The target is the MD-2-related lipid-recognition domain protein from Spodoptera, possibly one domain of a longer chain; its family is known for binding lipids.

Target sequence: MVKYSTSVIFISIALLVTTSEVEYGEFDLRVVSYEVCKAPKKINCCDVTAYTYDNIWIKYDVTTKENMTAIKALFVGSLNNKELIRFRVNDMCTHIFFKPLVLAAFNLTDSCGVFKGHHAFRIDVRATTRNLYGGKFMYGNWSYRVSFFNDKCNLHCGIMKLAVTPKKKIEALF

The site combines a strand running from Lys82 to Val89, a greasy helical patch around Phe97, Phe98, Pro100, Leu101 and Ala104, and a nearby surface formed by Tyr24, Leu132, Tyr133, Phe137 and Met138. The binder is a 76-residue minibinder. Its second strand, around residues 12 to 17, pairs with the target strand, its long first helix crosses the greasy surfaces, and its second helix adds contacts near target Phe97. Every structure here, and every gain, loss or absence of change, is a computed estimate rather than a measurement.

Starting binder, the first template: MDYELIIDQDNFEIYVNKDLPPKTIIKLLKLLINFLDRAFEIIIKNGFVSPATLKFYKIMKEILEKEIKKLKEMEQ

A model of the two together, with the target as the first chain:
């Protein structure tokens, strides 16, 4: 449950571009790095470790100390070291659009939430991005800073760096 | 760097960097529309659609399309 809520939010809002000749189209995507960052609250309700491997996956290990409600999300998207866009959602699991999206995208029944316990999961960032954007995206070096928290404590803060390049074409076919 | 609030609907806010070239902002908004379309298809396909979800989707698209039109007119 925790992994699906986090992954949808993390990927689905991620975007976009700078300057000059930013091209858009079919793409290859590599996860360059993933780092834990400082979240906005003084205390943490979750202990999260995360790492990337094979330039595709992010593996999460989440230990939630207490059930969390009213999860806020703040996203900052940068392309080629230029900030482009910020998103804020005040309660992910009660939002009229994002709650149904999370439930539908990850085959959850009625459980959107951050629950006490230990949860380990991984996300295929390339496949998820292709699915949610219809196979086209803006090329460049993306950095996404994503913070999840409520009024009391933090869930997680992460910085994901992606390299998005044009998809290899005819040369692969001869 | 200065941000402009372009969406404030149902506890969801989107801010865009005002210093971006209009062509870049237009591409950004088109990607947001594409995301909304794909996300809404997923919601429908899995039976999670409601009248309120549909209304939010339509309002968001309308706002984004108006912003794109405004930016295109500024380039003329």
């Amino acid at each position: 449950m925790v992994k699906y809520s986090t992954s949808v939010i993390f990927i689905s809002i991620a975007l976009l571009v700078t300057t000059s000749e930013v091209e858009y189209g079919e793409f290859d995507l590599r996860v360059v790095s993933y780092e834990v960052c400082k979240a906005p609250k003084k205390i943490n309700c979750c202990d999260v470790t995360a790492y990337t491997y094979d330039n595709i996956w992010i593996k999460y290990d989440v230990t939630t100390k207490e059930n969390m409600t009213a999860i806020k999300a703040l996203f900052v998207g940068s392309l080629n070291n230029k900030e482009l866009i910020r998103f804020r959602v005040n309660d992910m699991c009660t939002h009229i659009f994002f709650k149904p999206l999370v439930l539908a995208a990850f085959n959850l029944t009625d459980s959107c939430g951050v629950f006490k316990g230990h949860h380990a999961f991984r996300i295929d960032v390339r496949a998820t991005t292709r699915n949610l954007y219809g196979g086209k995206f803006m090329y460049g070096n993306w950095s996404y800073r994503v913070s999840f928290f409520n009024d009391k404590c933090n869930l997680h803060c992460g910085i994901m760096k992606l390299a998005v390049t044009p998809k290899k074409k005819i040369e692969a076919l001869f | 760097m200065d941000y402009e609030l372009i969406i404030d609907q149902d506890n969801f806010e989107i801010y865009v960097n005002k210093d971006l070239p209009p062509k870049t902002i237009i591409k950004l908004l088109k990607l947001l529309i594409n995301f909304l379309d794909r996300a809404f298809e997923i919601i429908i396909k899995n039976g999670f659609v409601s009248p309120a979800t549909l209304k939010f989707y339509k309002i968001m698209k309308e706002i984004l399309e108006k912003e794109i039109k405004k930016l295109k007119e500024m380039e003329q």

The first round combines four substitutions: Leu28Ala, Arg38Leu, Asn46Trp and Phe56Lys. In the template, Leu28 touches target Leu16 and Ile85, Arg38 hydrogen-bonds to the backbone of Asn131 and lies against Leu132 and Gly134, Asn46 meets Ala104, and Phe56 sits among His95, Ile96 and Phe97. The set is predicted to bind far more weakly, so the template stands. Ala28 loses its contacts, Leu38 keeps only Leu132, Trp46 moves to Pro100, and Lys56 hardly reaches Ile96. A charged lysine probably suits that last, largely greasy pocket poorly, though the four effects cannot be separated.

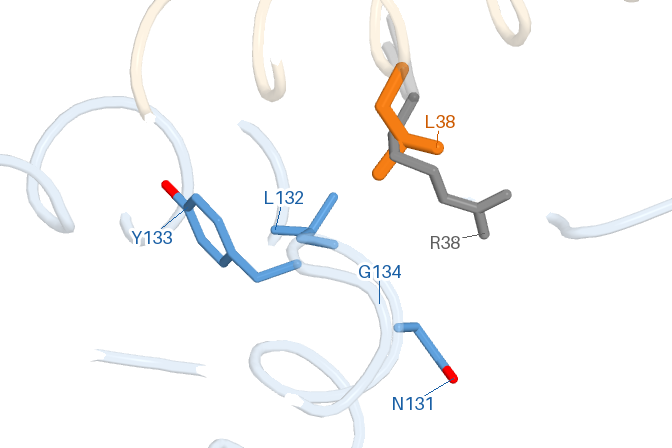
Arg38Leu in close-up, old side chain gray, new one orange, with target Asn131, Leu132, Tyr133 and Gly134 in blue. Only one of the repeated predictions is pictured each time, with dashes for its possible hydrogen bonds; the text follows the consensus of the predictions, so the two can differ.

Next comes Leu31Phe alone, on the first helix, where Leu31 touches target Leu15, Tyr24 and Met138. It is predicted to be neutral, and the template is kept. Phe31 holds on to Tyr24 and exchanges the other two for Tyr133 and Phe137, plausibly because one greasy side chain can stand in for another here.

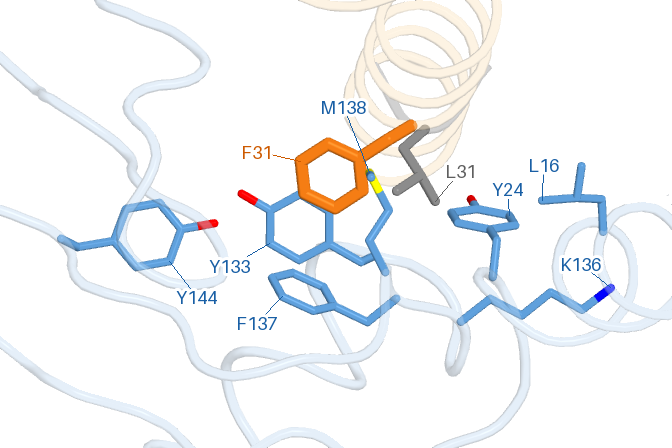
Leu31Phe, with target Leu16, Tyr24, Tyr133, Lys136, Phe137, Met138 and Tyr144 drawn.

Ile43Ala trims a first-helix side chain that packs against target Phe97, Pro100 and Leu101. The prediction is again neutral, with no change of template. Ala43 is left with a marginal contact to Pro100, and the contacts do not explain why so little is lost.

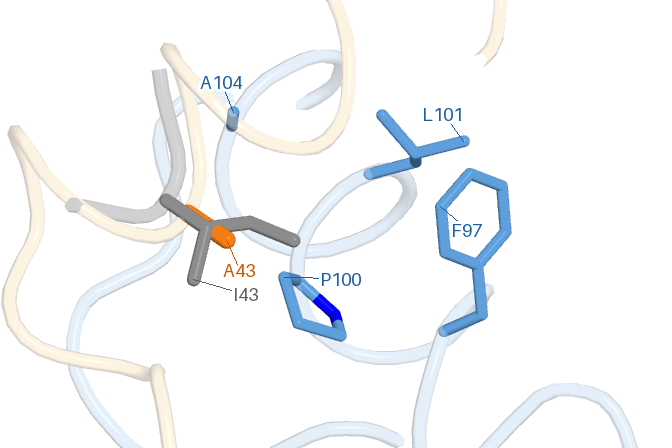
Ile43Ala, with target Phe97, Pro100, Leu101 and Ala104 drawn.

The following round joins Met1Asn, Asp10Leu, Glu13Trp and Tyr15Val. Met1 grazes target Glu83; Asp10 makes a backbone hydrogen bond to His95 and touches Ile96. Glu13 and Tyr15 pair backbone to backbone with Arg88 and Arg86, and Glu13 also forms a salt bridge with Arg88. This combination underperforms the template in silico and is dropped. The binder shifts in its predicted pose, Trp13 only grazes Leu84 and Ile85, and the other three new residues have no steady contact. Loss of the strand pairing at 13 and 15 is a likely contributor.

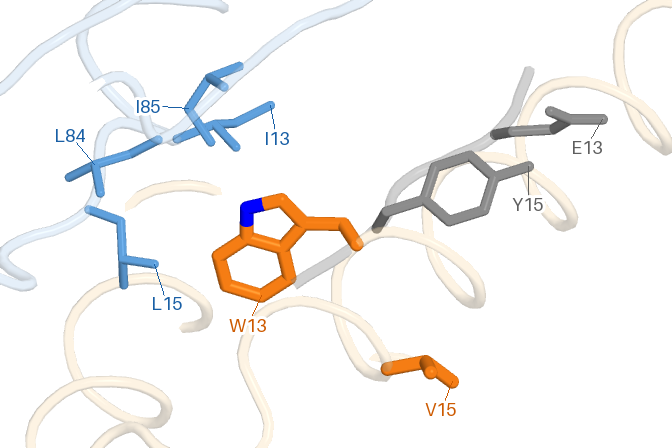
Glu13Trp and Tyr15Val, the old binder laid onto the new pose, with target Ile13, Leu15, Leu84 and Ile85 drawn.

Asn17Asp changes a strand residue that pairs with the backbone of target Leu84 and whose side chain hydrogen-bonds to the backbone of Glu83. The substitution is predicted to make no real difference, so Asn17 stays. Asp17 loses the Glu83 bond but keeps the Leu84 pairing, which may be enough to hold this end of the strand.

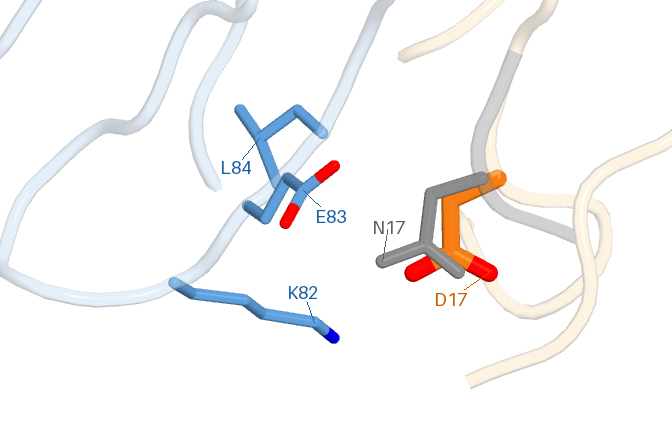
Asn17Asp, with target Lys82, Glu83 and Leu84 drawn.

Asn34Gln lengthens a first-helix side chain that hydrogen-bonds to the backbone of target Tyr133. Its predicted effect is neutral, and the template is unchanged. Gln34 keeps that bond and also packs against Tyr133, as might be expected from the same amide group on a longer chain.

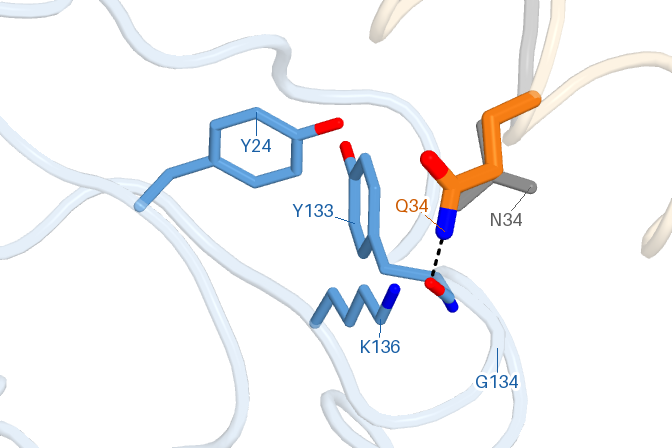
Asn34Gln, with target Tyr24, Tyr133, Gly134 and Lys136 drawn.

Arg38Asn, tested alone, replaces the arginine that bonds to the backbone of target Asn131 and packs on Leu132 and Gly134. This version is predicted to bind more tightly, and it becomes the new template. Asn38 gives up the Asn131 bond and settles against Leu132 and Tyr133. A smaller, uncharged polar side chain may fit beside these residues at less cost than a long charged one.

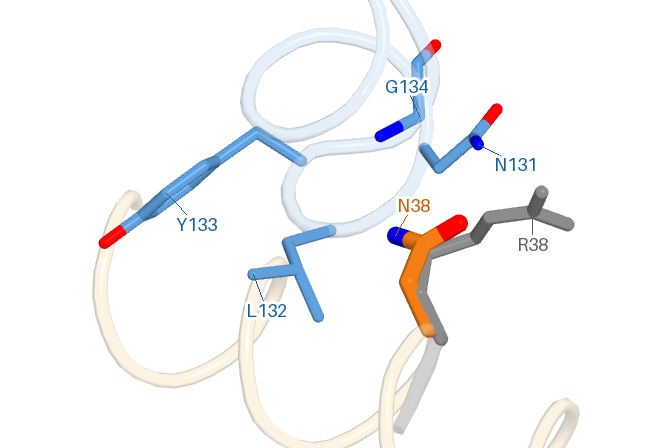
Arg38Asn, with target Asn131, Leu132, Tyr133 and Gly134 drawn.

With Asn38 in place, the next round brings Asp10Ile, Leu20Met, Lys27Ile and Leu28Met. Asp10 still meets target His95 and Ile96, Leu20 packs on Lys82 and Leu84, and Lys27 and Leu28 both touch Met138. Together they are predicted to be neutral, and none is carried forward. Ile10 hardly touches His95, Met20 keeps both partners, Ile27 adds Glu23 and Tyr24, and Met28 turns to Leu84 and Ile85. The greasy replacements gain some contacts while Asn34 loses its hydrogen bond to Tyr24, so the changes may offset one another.

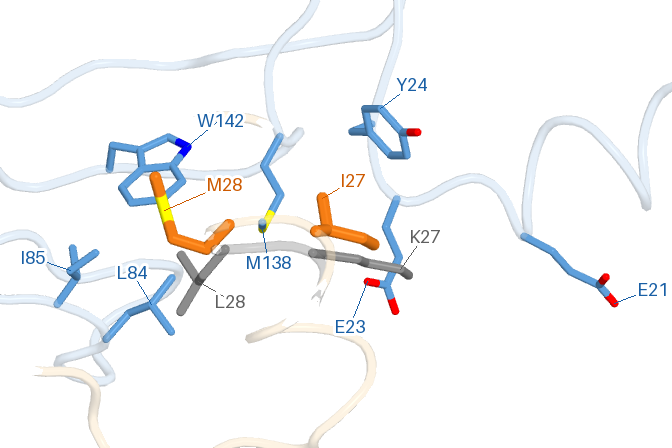
Lys27Ile and Leu28Met, with target Glu21, Glu23, Tyr24, Leu84, Ile85, Met138 and Trp142 drawn.

Asn11Gln, Phe12Val, Ala39Glu and Phe40Lys come next as a set. Asn11 bonds to target Asn90, Phe12 packs among Phe87, Val89, His95 and Phe98, Ala39 touches Phe97 and Leu101, and Phe40 touches Phe97. The result is a large predicted loss, and the template holds. Gln11 keeps its backbone pairing and reaches Thr94, Val12 loses Val89, Glu39 loses Leu101, and Lys40 has no steady contact. Placing two charges near greasy Phe97 is a plausible cause, but the set does not isolate it.

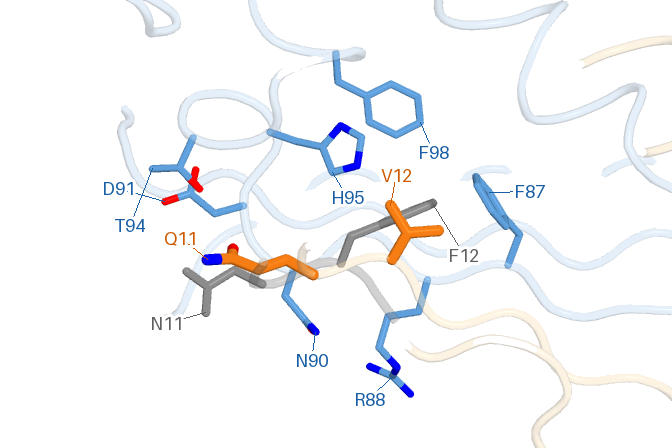
Phe12Val and Asn11Gln, with target Phe87, Arg88, Asn90, Asp91, Thr94, His95 and Phe98 drawn.

Another set of four follows: Ile14Val, Leu36Glu, Phe48Asn and Phe56Ile. Ile14 packs on target Ile85 and Phe87, Leu36 on Phe97, Phe48 on Pro100, Leu103 and Ala104, and Phe56 on His95, Ile96 and Phe97. The set falls far short of the template in silico and is set aside. Val14 and Glu36 keep their partners, while Asn48 and Ile56 have no steady contact. The acid against Phe97 is one likely problem among several.

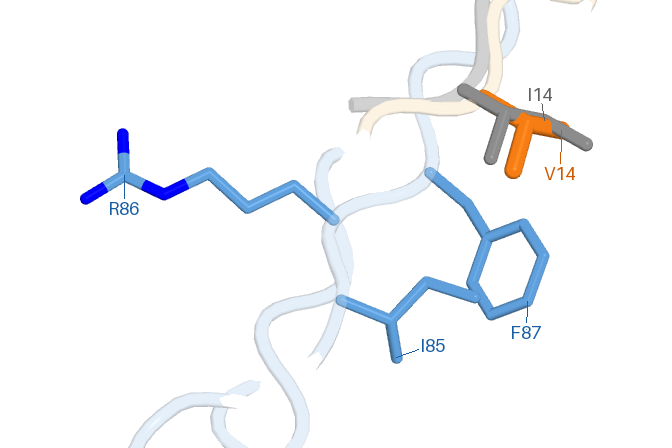
Ile14Val, with target Ile85, Arg86 and Phe87 drawn.

Asp10Ser, Lys27Arg, Leu31Met and Phe48Asn are then combined. Beyond the contacts already described for Asp10, Lys27 and Phe48, Leu31 in this template touches target Tyr24, Tyr133, Phe137 and Met138. The combination is predicted to be neutral, and the template remains. Ser10 and Asn48 lose steady contact, Arg27 adds Tyr24, and Met31 drops only Tyr133. Met31 is still greasy, which probably helps it keep its place.

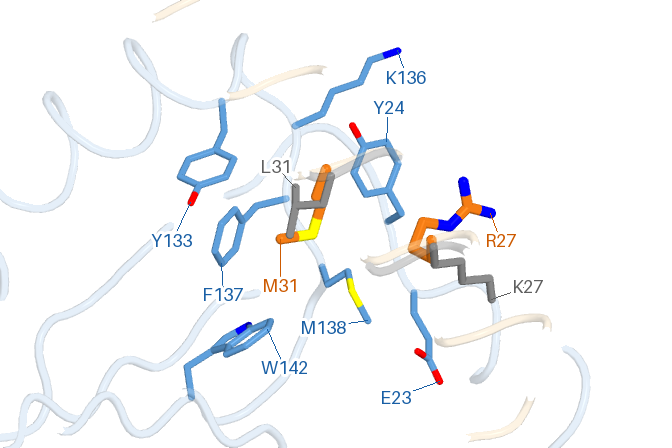
Leu31Met and Lys27Arg, with target Glu23, Tyr24, Tyr133, Lys136, Phe137, Met138 and Trp142 drawn.

Phe12Leu is a lone substitution at the strand residue that touches target Phe87, Val89, His95 and Phe98. It is predicted to perform about as well as the template, which is retained. Leu12 keeps only Phe98, so the contacts alone would suggest a loss that the prediction does not show.

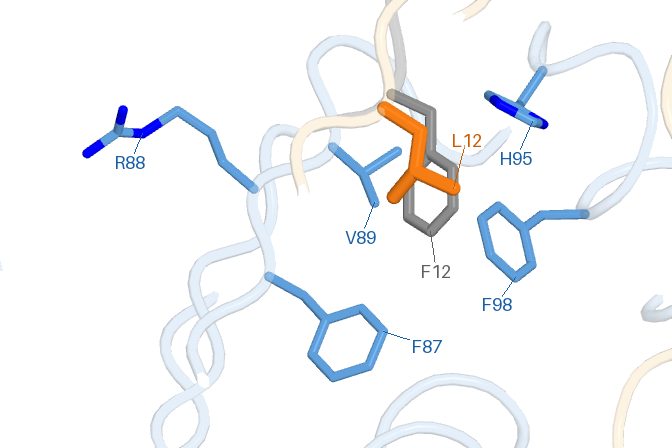
Phe12Leu, with target Phe87, Arg88, Val89, His95 and Phe98 drawn.

Met1Thr, Val16Ile, Leu32Gly and Phe40Thr are tried together. Met1 packs on target Glu83, Val16 on Ile85, Leu32 on Ile85 and Phe87, and Phe40 on Phe97. Their combined effect is predicted to be neutral, leaving the template as it was. Ile16 keeps Ile85, Gly32 has no steady contact, and Thr1 and Thr40 make only weak ones. Why losing Leu32 costs so little is not clear from the contacts.

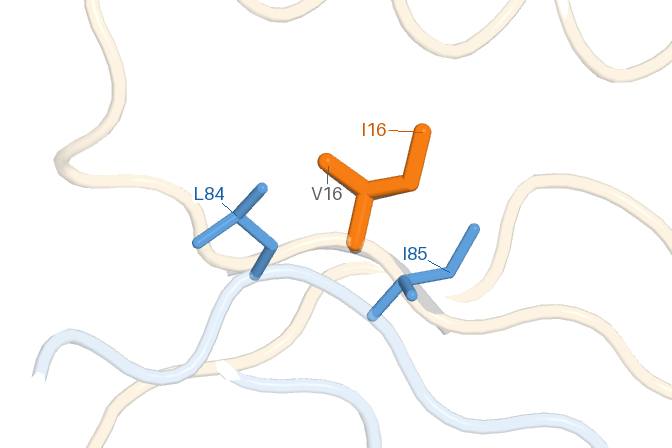
Val16Ile, with target Leu84 and Ile85 drawn.

Ala39Tyr puts a large aromatic ring where a small first-helix residue touches target Phe97 and Leu101. This substitution is predicted to be deleterious, and Ala39 is kept. Tyr39 still meets Phe97 but loses Leu101, and Asp10 elsewhere loses its contacts with His95 and Ile96. The likely reason is bulk in a place that suits a small side chain.

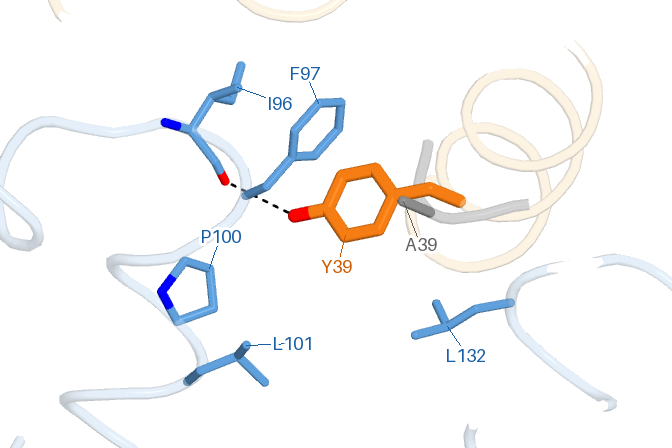
Ala39Tyr, with target Ile96, Phe97, Pro100, Leu101 and Leu132 drawn.

Tyr15His, Leu20Phe, Leu31Phe and Ile43Pro form the next set. Tyr15 pairs with and packs on target Arg86, Leu20 touches Lys82 and Leu84, Leu31 has its four partners, and Ile43 packs on Phe97, Pro100 and Leu101. The set is predicted to bind much more weakly, and the template survives. His15 keeps the pairing, Phe20 and Phe31 each gain a neighbor, and Pro43 loses steady contact. Proline commonly disrupts helices, which makes it the leading suspect, though not a proven one.

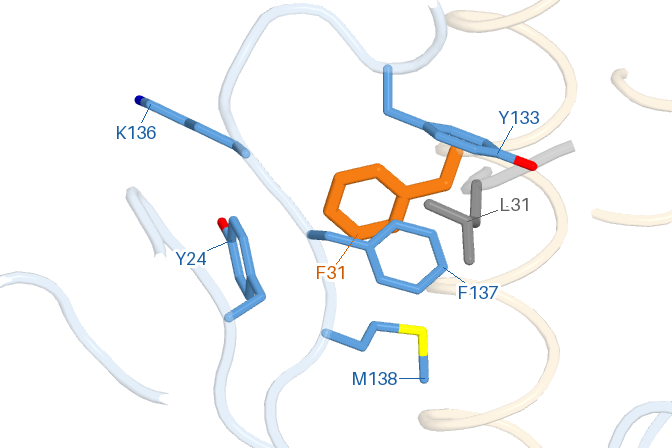
Leu31Phe, with target Tyr24, Tyr133, Lys136, Phe137 and Met138 drawn.

Leu28Thr replaces a helix residue resting on target Met138. The prediction shows no meaningful change, and Leu28 stays. Thr28 contacts Ile85 instead, and neighboring Leu31 picks up Trp142; these small exchanges may balance.

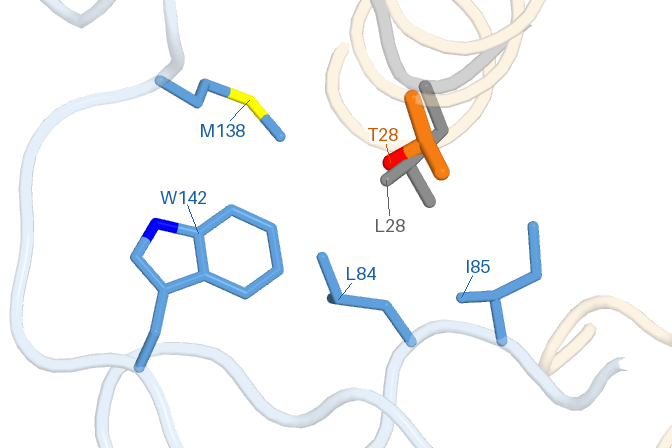
Leu28Thr, with target Leu84, Ile85, Met138 and Trp142 drawn.

Glu13Ser shortens the strand residue that pairs with and packs on target Arg88. It, too, is predicted to be neutral, so Glu13 remains. Ser13 loses the packing but keeps the backbone pairing, which may matter more than the side chain.

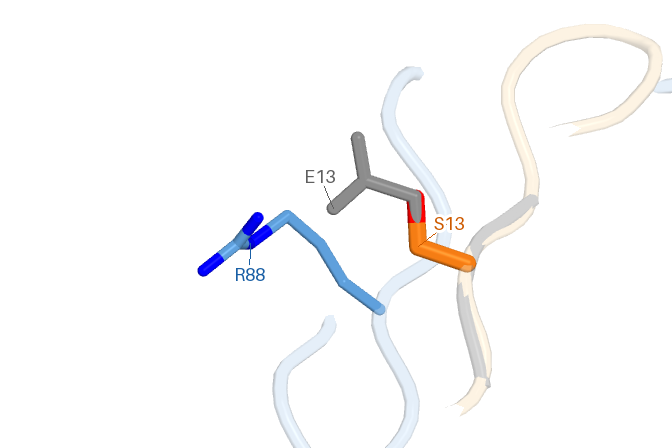
Glu13Ser, with target Arg88 drawn.

Ile7Val, Tyr15Glu, Thr24Glu and Leu31Gln now enter together. Ile7 and Thr24 have no steady target contact, Tyr15 pairs with and packs on Arg86, and Leu31 touches Tyr24, Tyr133, Phe137 and Met138. The combination outperforms the template in silico, and all four join Asn38 in the new one. Val7 and Glu24 still touch nothing steadily, and Glu15 keeps the pairing. Gln31 gives up Tyr24 but hydrogen-bonds to the backbone of Met138, something leucine's side chain cannot do. That may help, though no single substitution can claim the gain.

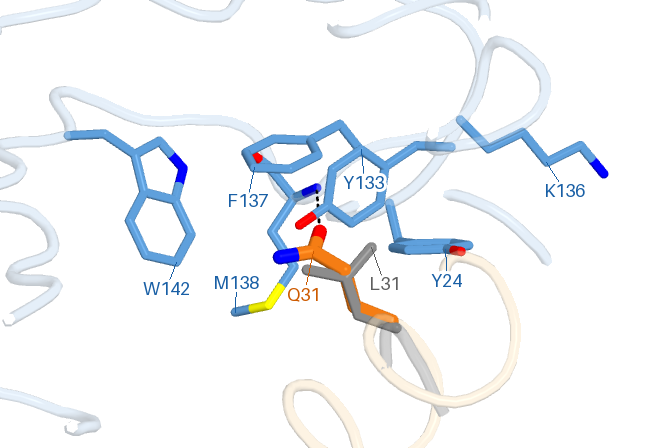
Leu31Gln, with target Tyr24, Tyr133, Lys136, Phe137, Met138 and Trp142 drawn.

This last template is the best design overall, with a predicted gain over the start. It carries Ile7Val, Tyr15Glu, Thr24Glu, Leu31Gln and Arg38Asn.

Final binder: MDYELIVDQDNFEIEVNKDLPPKEIIKLLKQLINFLDNAFEIIIKNGFVSPATLKFYKIMKEILEKEIKKLKEMEQ

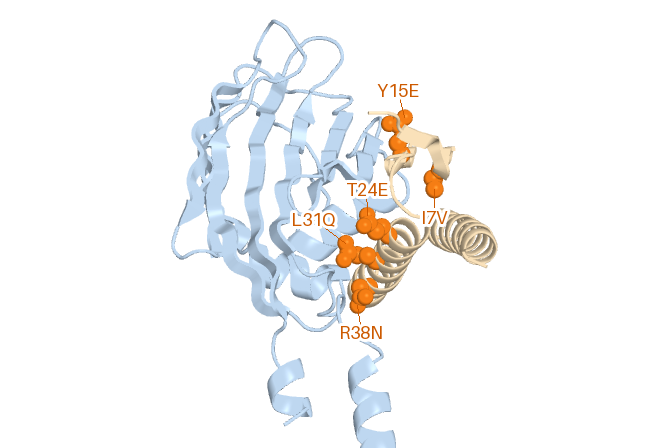
The whole final complex, target pale blue and binder pale orange, with the side chains that differ from the start as orange spheres.

Taken together, the predictions favor a binder whose strand keeps its backbone pairing with target Leu84, Arg86, Arg88 and Asn90 through positions 17, 15, 13 and 11. Side chains there seem more negotiable: Ser13 and Asp17 are neutral alone, and Glu15 appears in a winning set. Against target Phe97 and Leu101, position 39 favors something small, since tyrosine alone is predicted to hurt. Positions 36, 40 and 56 are best kept greasy as a precaution: charged residues at each appear only in sets with large losses, as does Ile56, but none is tested alone. Position 43 tolerates alanine, while proline is best avoided in the helix. Near target Leu132 and Tyr133, asparagine at 38 has the clearest support, because it is predicted to help by itself. Position 31, facing Tyr133, Phe137 and Met138, accepts phenylalanine, and glutamine is promising there but not isolated. Contact counting alone is a poor guide, as the neutral results for Leu12 and Ala43 show.